Side-chain swaps in a nanobody against a Clostridium thioesterase-like protein

The target was a fluoroacetyl-CoA-specific thioesterase-like domain-containing protein from Clostridium, possibly just one domain of it. All structures and binding effects described here were computed, not measured.

Target sequence: MDFNALFKIGETLVNEYIVKSEDTADFIGNKGVTTLSTPSMIRFIEDTANHIVVDNMPQNYRSVGTKINVEHINPTSINTKVTVKATLVAIEGRKLSYTVEAFNEKCKIGFGIYEQHIINLGNFLSKD

Starting nanobody: EVQLVESGGGLVQAGGSLRLSCVASGITISDDTLAWYRQPPGNERDWVATIIGSITLYADSVKGRFTVSRDNAKNTLYLQMNSLEPEDTATYYCWDVDDDIWGQGTLVTVSS

Folding the sequences together gives this model.
Amino acid sequence: MDFNALFKIGETLVNEYIVKSEDTADFIGNKGVTTLSTPSMIRFIEDTANHIVVDNMPQNYRSVGTKINVEHINPTSINTKVTVKATLVAIEGRKLSYTVEAFNEKCKIGFGIYEQHIINLGNFLSKD
Amino acid sequence: EVQLVESGGGLVQAGGSLRLSCVASGITISDDTLAWYRQPPGNERDWVATIIGSITLYADSVKGRFTVSRDNAKNTLYLQMNSLEPEDTATYYCWDVDDDIWGQGTLVTVSS
């Protein structure tokens, strides 16, 4: 299947998130650090990027994350809006590459690269 | 007027090196996500490399041979191409991903 024909290079999606208590470093064991955790910023990034391709993905195929390379460069307080921008910049067979950026209401808080691999869901779930 | 202008293409022997430049005018590219694409004769454009902040990413076919970089003082994106192969023959385009602006392209021909 030619996945290059299904998706548009340059397609961009912007999503918004509110930092909840479960999204903080405090929640994952860094007691008292009530700012957005790096894993939660990554979750927002992956969620945004996946929505670029989901509507045009063939019925029995999914995209799964394979590499994240991001910098978390500024803190974000709980109950603050985070805006994530993802852009599909490359397709190499079944490999999808995205550039990603995250912002709070004041500044850029993160940026980098997210990669996914397109899998056949039936085959993937039957593996050991 | 906003434009990206590639230069540095030409004819080179296999195993040789070239450095491509992409100079921006009318915009500042220092904070932008930037990429190189190439179009081999008679084919569609293929991704080559992307730079965002300090992070770079390369197509598997060029990894280890090509290096993307930028010089913010010169408002310029670079592509250093080493160990060139005939399969690298293409018109090379720079792309400002954030503004969705493409350059006009510069032709690289790699002879055997």
């Amino acid at each position: 299947m030619d996945f290059n024909a299904l998706f548009k290079i340059g397609e961009t999606l912007v999503n918004e998130y509110i930092v909840k208590s479960e999204d903080t470093a405090d929640f994952i064991g860094n007691k008292g650090v009530t700012t957005l955790s790096t894993p939660s910023m990554i979750r927002f990034i992956e969620d945004t990027a996946n929505h670029i391709v989901v509507d045009n993905m063939p019925q029995n195929y999914r995209s799964v994350g394979t590499k994240i390379n991001v910098e978390h460069i500024n803190p974000t307080s709980i109950n603050t809006k985070v805006t994530v921008k993802a852009t599909l910049v490359a397709i190499e067979g079944r490999k999808l590459s995205y550039t990603v950026e995250a912002f709070n209401e004041k500044c850029k808080i993160g940026f980098g690269i997210y990669e996914q691999h397109i899998i056949n869901l039936g085959n993937f779930l039957s593996k050991d | 007027e906003v434009q990206l202008v590639e230069s540095g293409g030409g004819l080179v022997q296999a195993g040789g090196s070239l450095r491509l430049s992409c100079v921006a005018s009318g915009i500042t590219i220092s904070d932008d996500t930037l990429a190189w694409y190439r179009q081999p004769p008679g084919n569609e454009r293929d991704w080559v490399a992307t730079i965002i902040g300090s992070i770079t990413l390369y197509a598997d076919s060029v990894k280890g041979r090509f290096t993307v970089s930028r010089d913010n003082a010169k408002n310029t994106l670079y592509l250093q191409m080493n160990s060139l192969e005939p399969e690298d023959t293409a018109t090379y385009y720079c792309w400002d991903v954030d503004d969705d602006i493409w350059g006009q392209g510069t032709l690289v021909t790699v002879s055997s």

Residues are numbered sequentially along each chain, not by an antibody scheme. The starting nanobody lay across a surface made mostly of strands. Its CDR2 residues Ile52, Ile55 and Leu57 covered the target's Phe111 to Ile113 stretch, while Trp95 and Val97 of CDR3 met target Val89, and Asp98 paired with target Lys85. From the framework, Tyr37 hydrogen-bonded to the Val89 backbone, Trp47 rested on target Ala90 and Glu92, and Asp60 paired with target Lys95. Each candidate was made from, and compared with, the best design so far, called the incumbent.

1. T50A/I55F changed two CDR2 residues: Thr50, which grazed target Val89 and Thr99, and Ile55, which lay against target Asn69 and Phe111. Predicted affinity declined sharply. No reliable pose emerged, so neither swap could be singled out, and the starting design stayed.

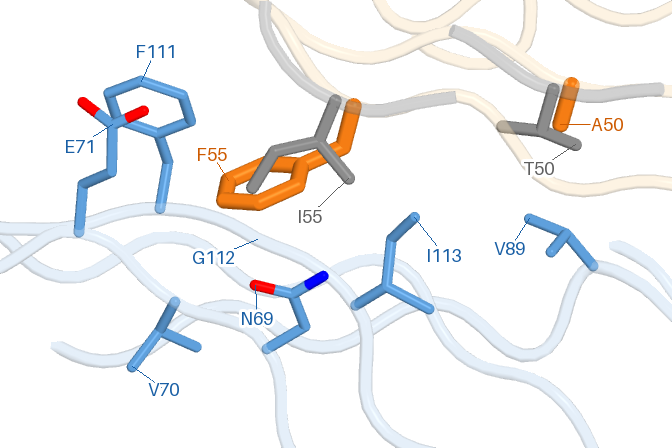
T50A/I55F near target Asn69, Val89 and Phe111, with old side chains gray, new ones orange and target residues blue. Dashes in these pictures mark polar contacts in a single prediction; the discussion ignores those that don't recur across predictions.

2. I55L replaced the isoleucine touching target Asn69 and Phe111 with its isomer. This reduced predicted binding, and the swap was dropped. Leucine kept both neighbors and added target Gly112, so the contacts did not explain the loss; isoleucine's branch near the backbone may simply have fitted better.

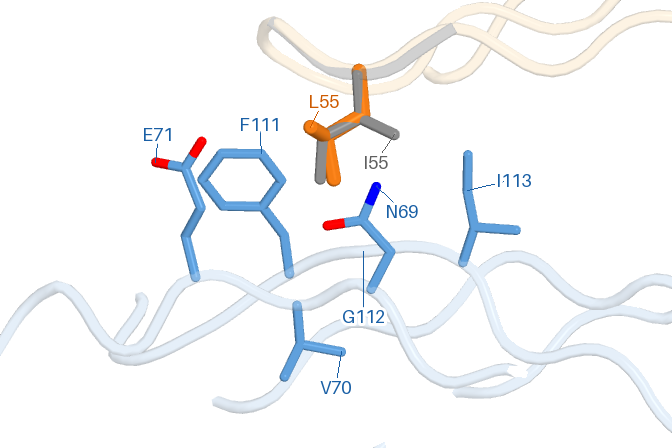
I55L beside target Asn69, Phe111 and Gly112.

3. T28D put a negative charge on a CDR1 position with no steady target contact. The modelled interface became neither stronger nor weaker. Aspartate also found no partner, which probably explained the indifference, and the incumbent remained.

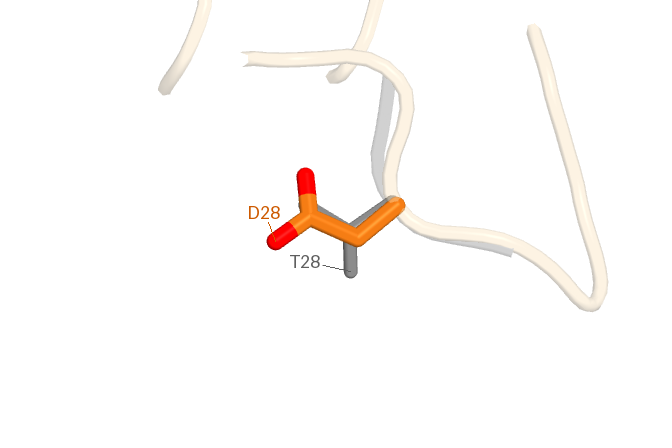
T28D, with no target residue close enough to draw.

4. I55W placed the largest aromatic side chain where isoleucine met target Asn69 and Phe111. It was predicted to be highly detrimental to binding and was discarded. The complex could not be modelled with confidence, perhaps because the rigid indole did not fit.

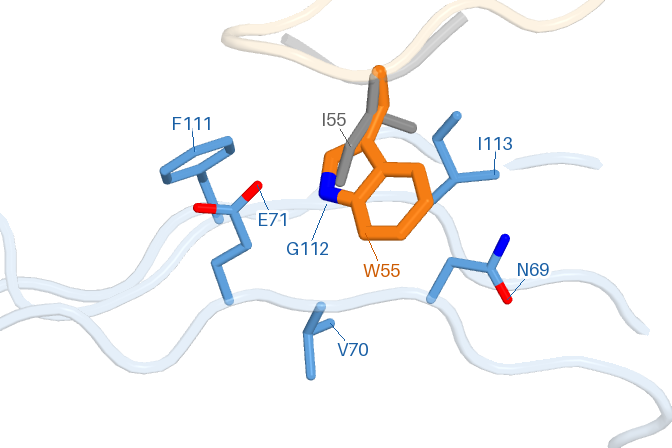
I55W near target Asn69, Glu71 and Phe111.

5. I52Y altered the CDR2 residue that sat on target Thr99, Phe111, Gly112 and Ile113. Computed affinity fell steeply, leaving the incumbent in place. There was no trustworthy pose to inspect, but a long ring with a polar tip plausibly suited this largely nonpolar spot poorly.

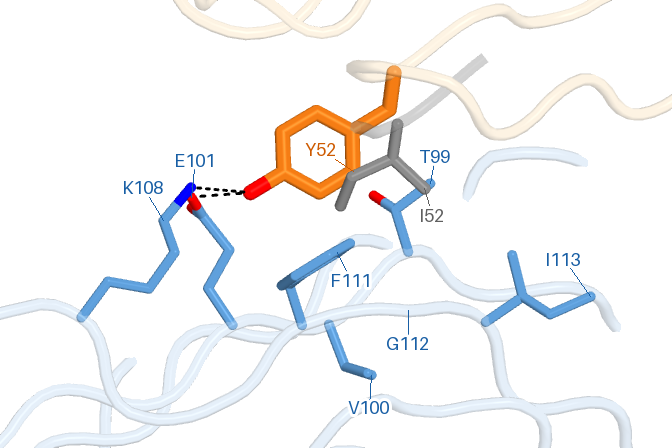
I52Y near target Thr99, Phe111, Gly112 and Ile113.

6. L57V/W95F shrank Leu57, which touched target Ile113, and Trp95, which covered target Ile9, Gly10 and Val89. The pair greatly reduced predicted binding and was not kept. Val57 still reached Ile113, but Phe95 made no steady contact, and binder Ile52 lost target Thr99. The vacated tryptophan patch was a plausible cause, though neither swap was tested alone.

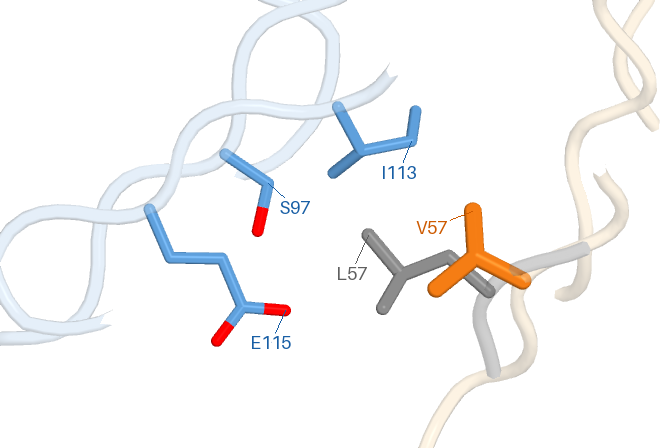
L57V near target Ser97, Ile113 and Glu115.

7. I52L/L57V reshaped Ile52, on target Thr99 and Phe111 to Ile113, and shortened Leu57, on Ile113. The interface was predicted to become much weaker, so the incumbent stood. Both swaps preserved hydrophobicity, hinting that shape mattered, but without a credible pose the cause stayed open.

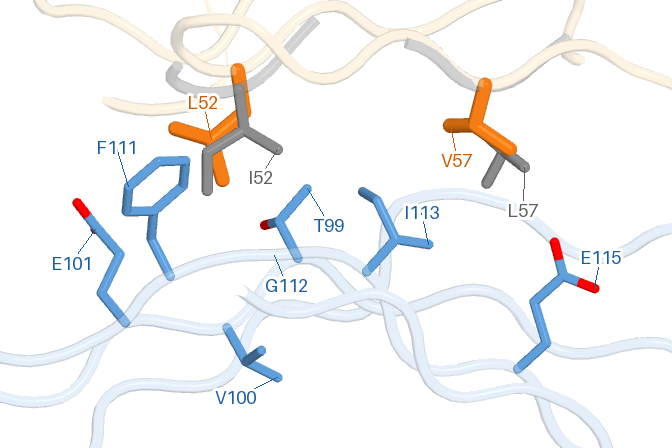
I52L/L57V near target Phe111, Ile113 and Glu115.

8. T28D/T33A combined a swap at the noncontacting Thr28 with trimming of Thr33, which touched target Thr99. The pair was predicted to benefit binding and became the incumbent. Asp28 still touched nothing, and Ala33 kept Thr99. Binder Asp31 and Asp98 gained backbone hydrogen bonds with target Lys108 and Lys85, respectively, and Leu57 reached target Glu115. Meanwhile, binder Ile52 lost Thr99, and Ser54 lost its hydrogen bond to target Glu71. Since T28D alone had been neutral, T33A was the likelier contributor, perhaps letting the loops settle differently.

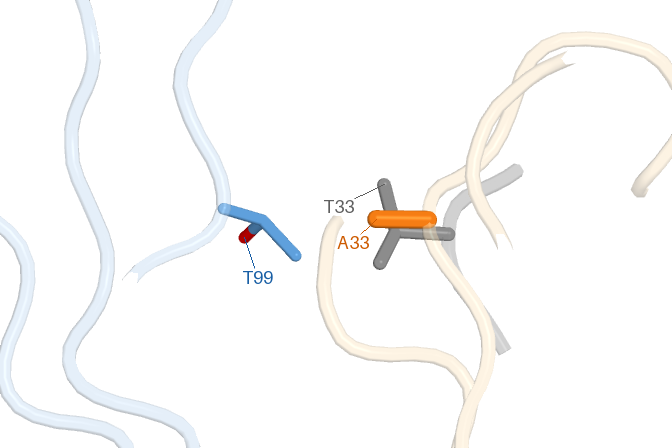
T33A beside target Thr99.

9. D31E/D100N lengthened Asp31, which had a backbone hydrogen bond with target Lys108, and neutralized CDR3's Asp100, which had no steady contact. Predicted affinity improved, and both swaps were carried forward. Glu31 kept the hydrogen bond and added a salt bridge to Lys108, while Asn100 remained unengaged. Glutamate's longer reach may have helped, but so may removing the other charge.

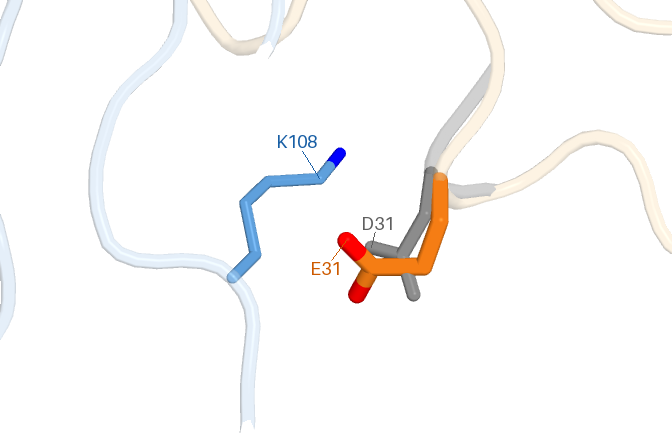
D31E beside target Lys108.

10. L57A cut back the leucine lying on target Ile113 and Glu115 to a methyl group. This improved computed binding, giving a new incumbent. Ala57 kept Ile113 and gave up Glu115, and binder Thr50 now also pressed on Ile113. Less bulk may have let CDR2 settle more snugly around that residue.

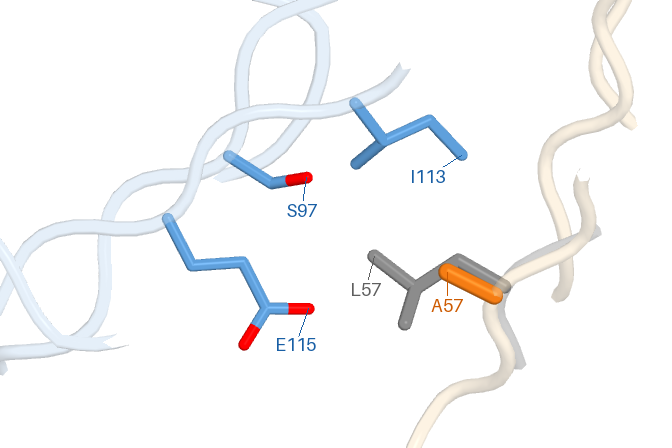
L57A near target Ser97, Ile113 and Glu115.

11. I52W enlarged the isoleucine that by then contacted target Glu101, Phe111, Gly112 and Ile113. The modelled interface became far weaker, and the swap was rejected. Tryptophan reached target Thr99 and Val100 but lost Ile113. Binder Asp98 lost its salt bridge to target Lys85, although Asp60 regained one with target Lys95. The ring had probably nudged the nanobody out of its preferred seat.

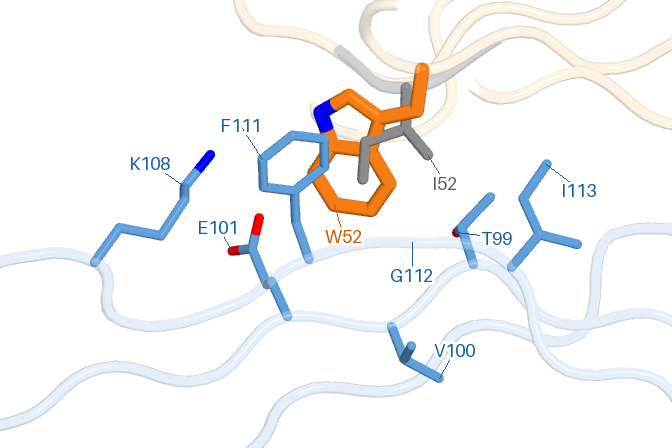
I52W among target Thr99, Val100, Glu101 and Phe111.

12. W95V/D98R shrank the tryptophan on target Ile9, Gly10 and Val89 and reversed the charge of Asp98, which paired with target Lys85 close to target Glu101. The candidate was predicted to be very damaging to binding and was set aside. Val95 had no steady contact. Arg98 kept the backbone hydrogen bond and paired with Glu101, but sat near the positive target residues Lys85 and Lys108. Lost packing, repulsion or both could have outweighed that pairing and a restored bridge from binder Asp60 to target Lys95.

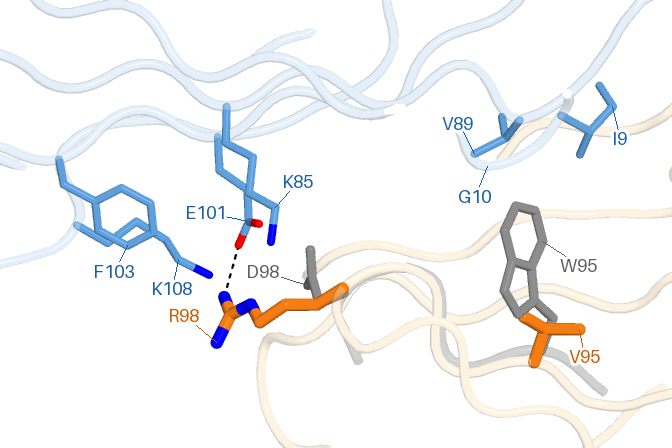
W95V/D98R near target Ile9, Val89, Lys85, Glu101 and Lys108.

13. I55Y/T56E changed Ile55, now nestled against target Asn69, Val70, Phe111 and Ile113, and Thr56, which only brushed Ile113. Predicted affinity dropped heavily, and the incumbent held. No dependable pose was found. This echoed the earlier aromatics at position 55, although the added glutamate could also have contributed.

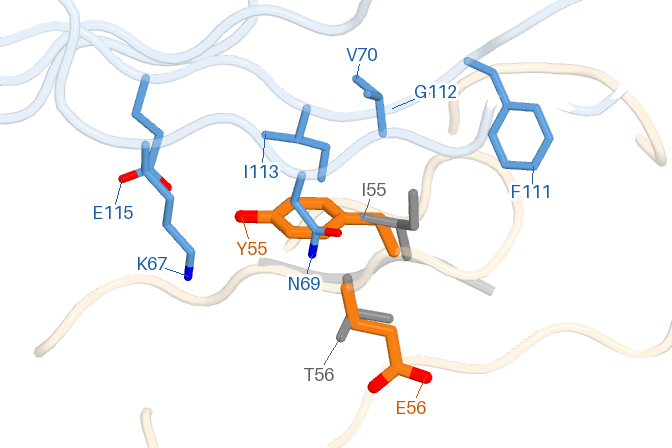
I55Y/T56E laid onto the earlier design's pose, near target Lys67, Asn69, Phe111 and Ile113.

14. I55R brought a long, charged side chain to the position touching target Asn69, Val70, Phe111 and Ile113. It cut predicted binding severely and was not retained. Target Glu71 was a possible partner nearby, yet no convincing pose formed, suggesting that charge could not replace compact hydrophobic packing.

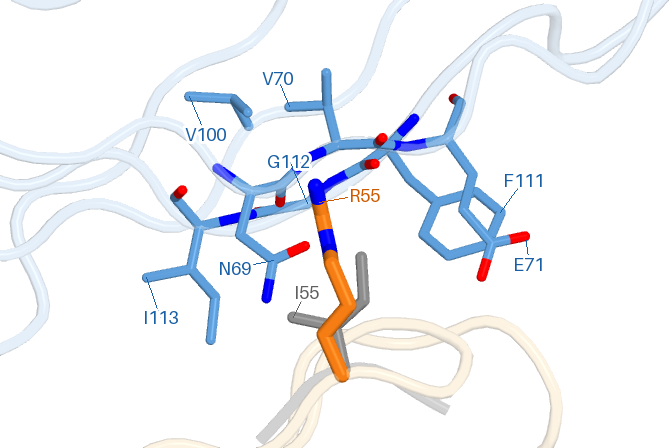
I55R laid onto the earlier design's pose, near target Asn69, Glu71 and Phe111.

15. I55L/D98A reshaped that same isoleucine and removed the carboxylate paired with target Lys85. The computed interface became much weaker, leaving the incumbent unchanged. Leu55 traded target Ile113 for Gly112, binder Thr50 also lost Ile113, and Ala98 barely reached Lys85. I55L alone had cost less in the starting design, so losing the Lys85 bonds probably added to the damage.

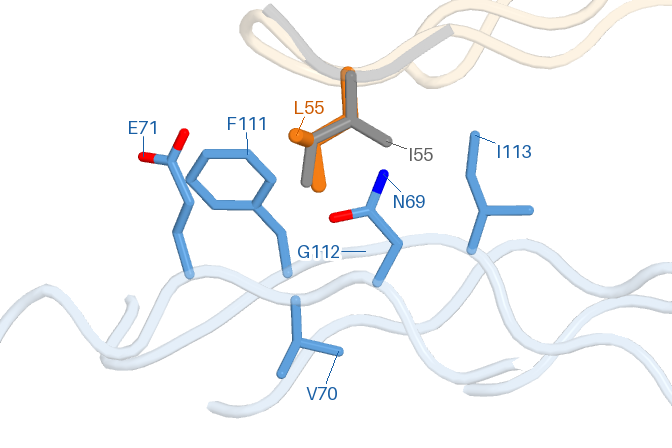
I55L near target Asn69, Val70, Phe111 and Gly112.

16. T50L put a larger, purely hydrophobic side chain in place of the threonine resting on target Ile113. It was predicted to be strongly detrimental and was dropped. Leucine kept Ile113 and added target Val89 and Thr99, so the contacts alone did not explain the result; crowding was one possibility.

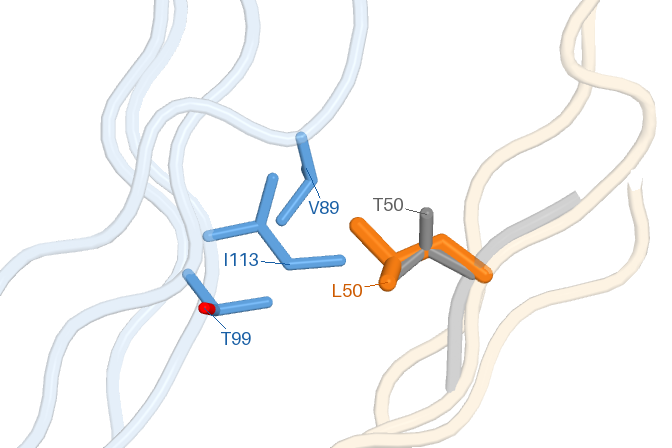
T50L among target Val89, Thr99 and Ile113.

The best design overall was candidate 10, carrying T28D/D31E/T33A/L57A/D100N. Its interface was modelled with confidence, and its predicted binding was far better than that of the start.

Final nanobody: EVQLVESGGGLVQAGGSLRLSCVASGIDISEDALAWYRQPPGNERDWVATIIGSITAYADSVKGRFTVSRDNAKNTLYLQMNSLEPEDTATYYCWDVDDNIWGQGTLVTVSS

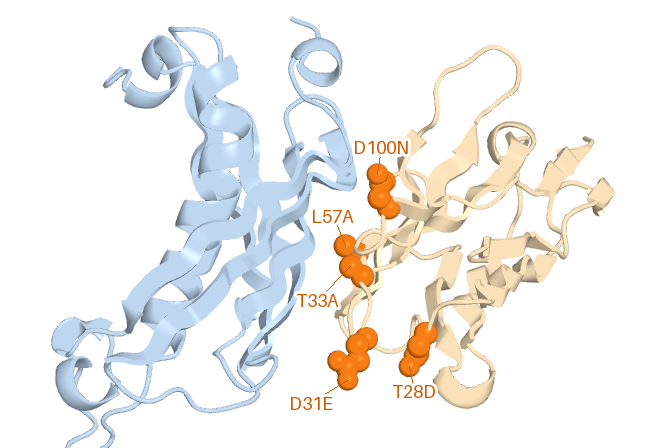
The final complex, with the target pale blue, the binder pale orange and side chains that differ from the start as orange spheres.

For this target, the predictions favored compact hydrophobic side chains over its Phe111 to Ile113 stretch: isoleucine at binder positions 52 and 55, supported by Thr50 and a small Ala57. Alanine also suited position 33, opposite target Thr99. The patch around target Ile9, Gly10 and Val89 appeared to need the broad ring of Trp95, though that residue was only changed alongside others.

At the edges, the models favored acidic residues facing the target's lysines, with Asp98 at Lys85 and, more tentatively, Glu31 at Lys108, whose salt bridge did not persist in the final model. Binder Tyr37, Trp47, Ser54 and Val97 also held the final interface but were never varied. The predictions argued against aromatics or even leucine at 52 and 55, arginine at 55, extra bulk at 50, and probably shrinking Trp95 or removing Asp98's negative charge. Touching more target residues was no guarantee of better predicted binding.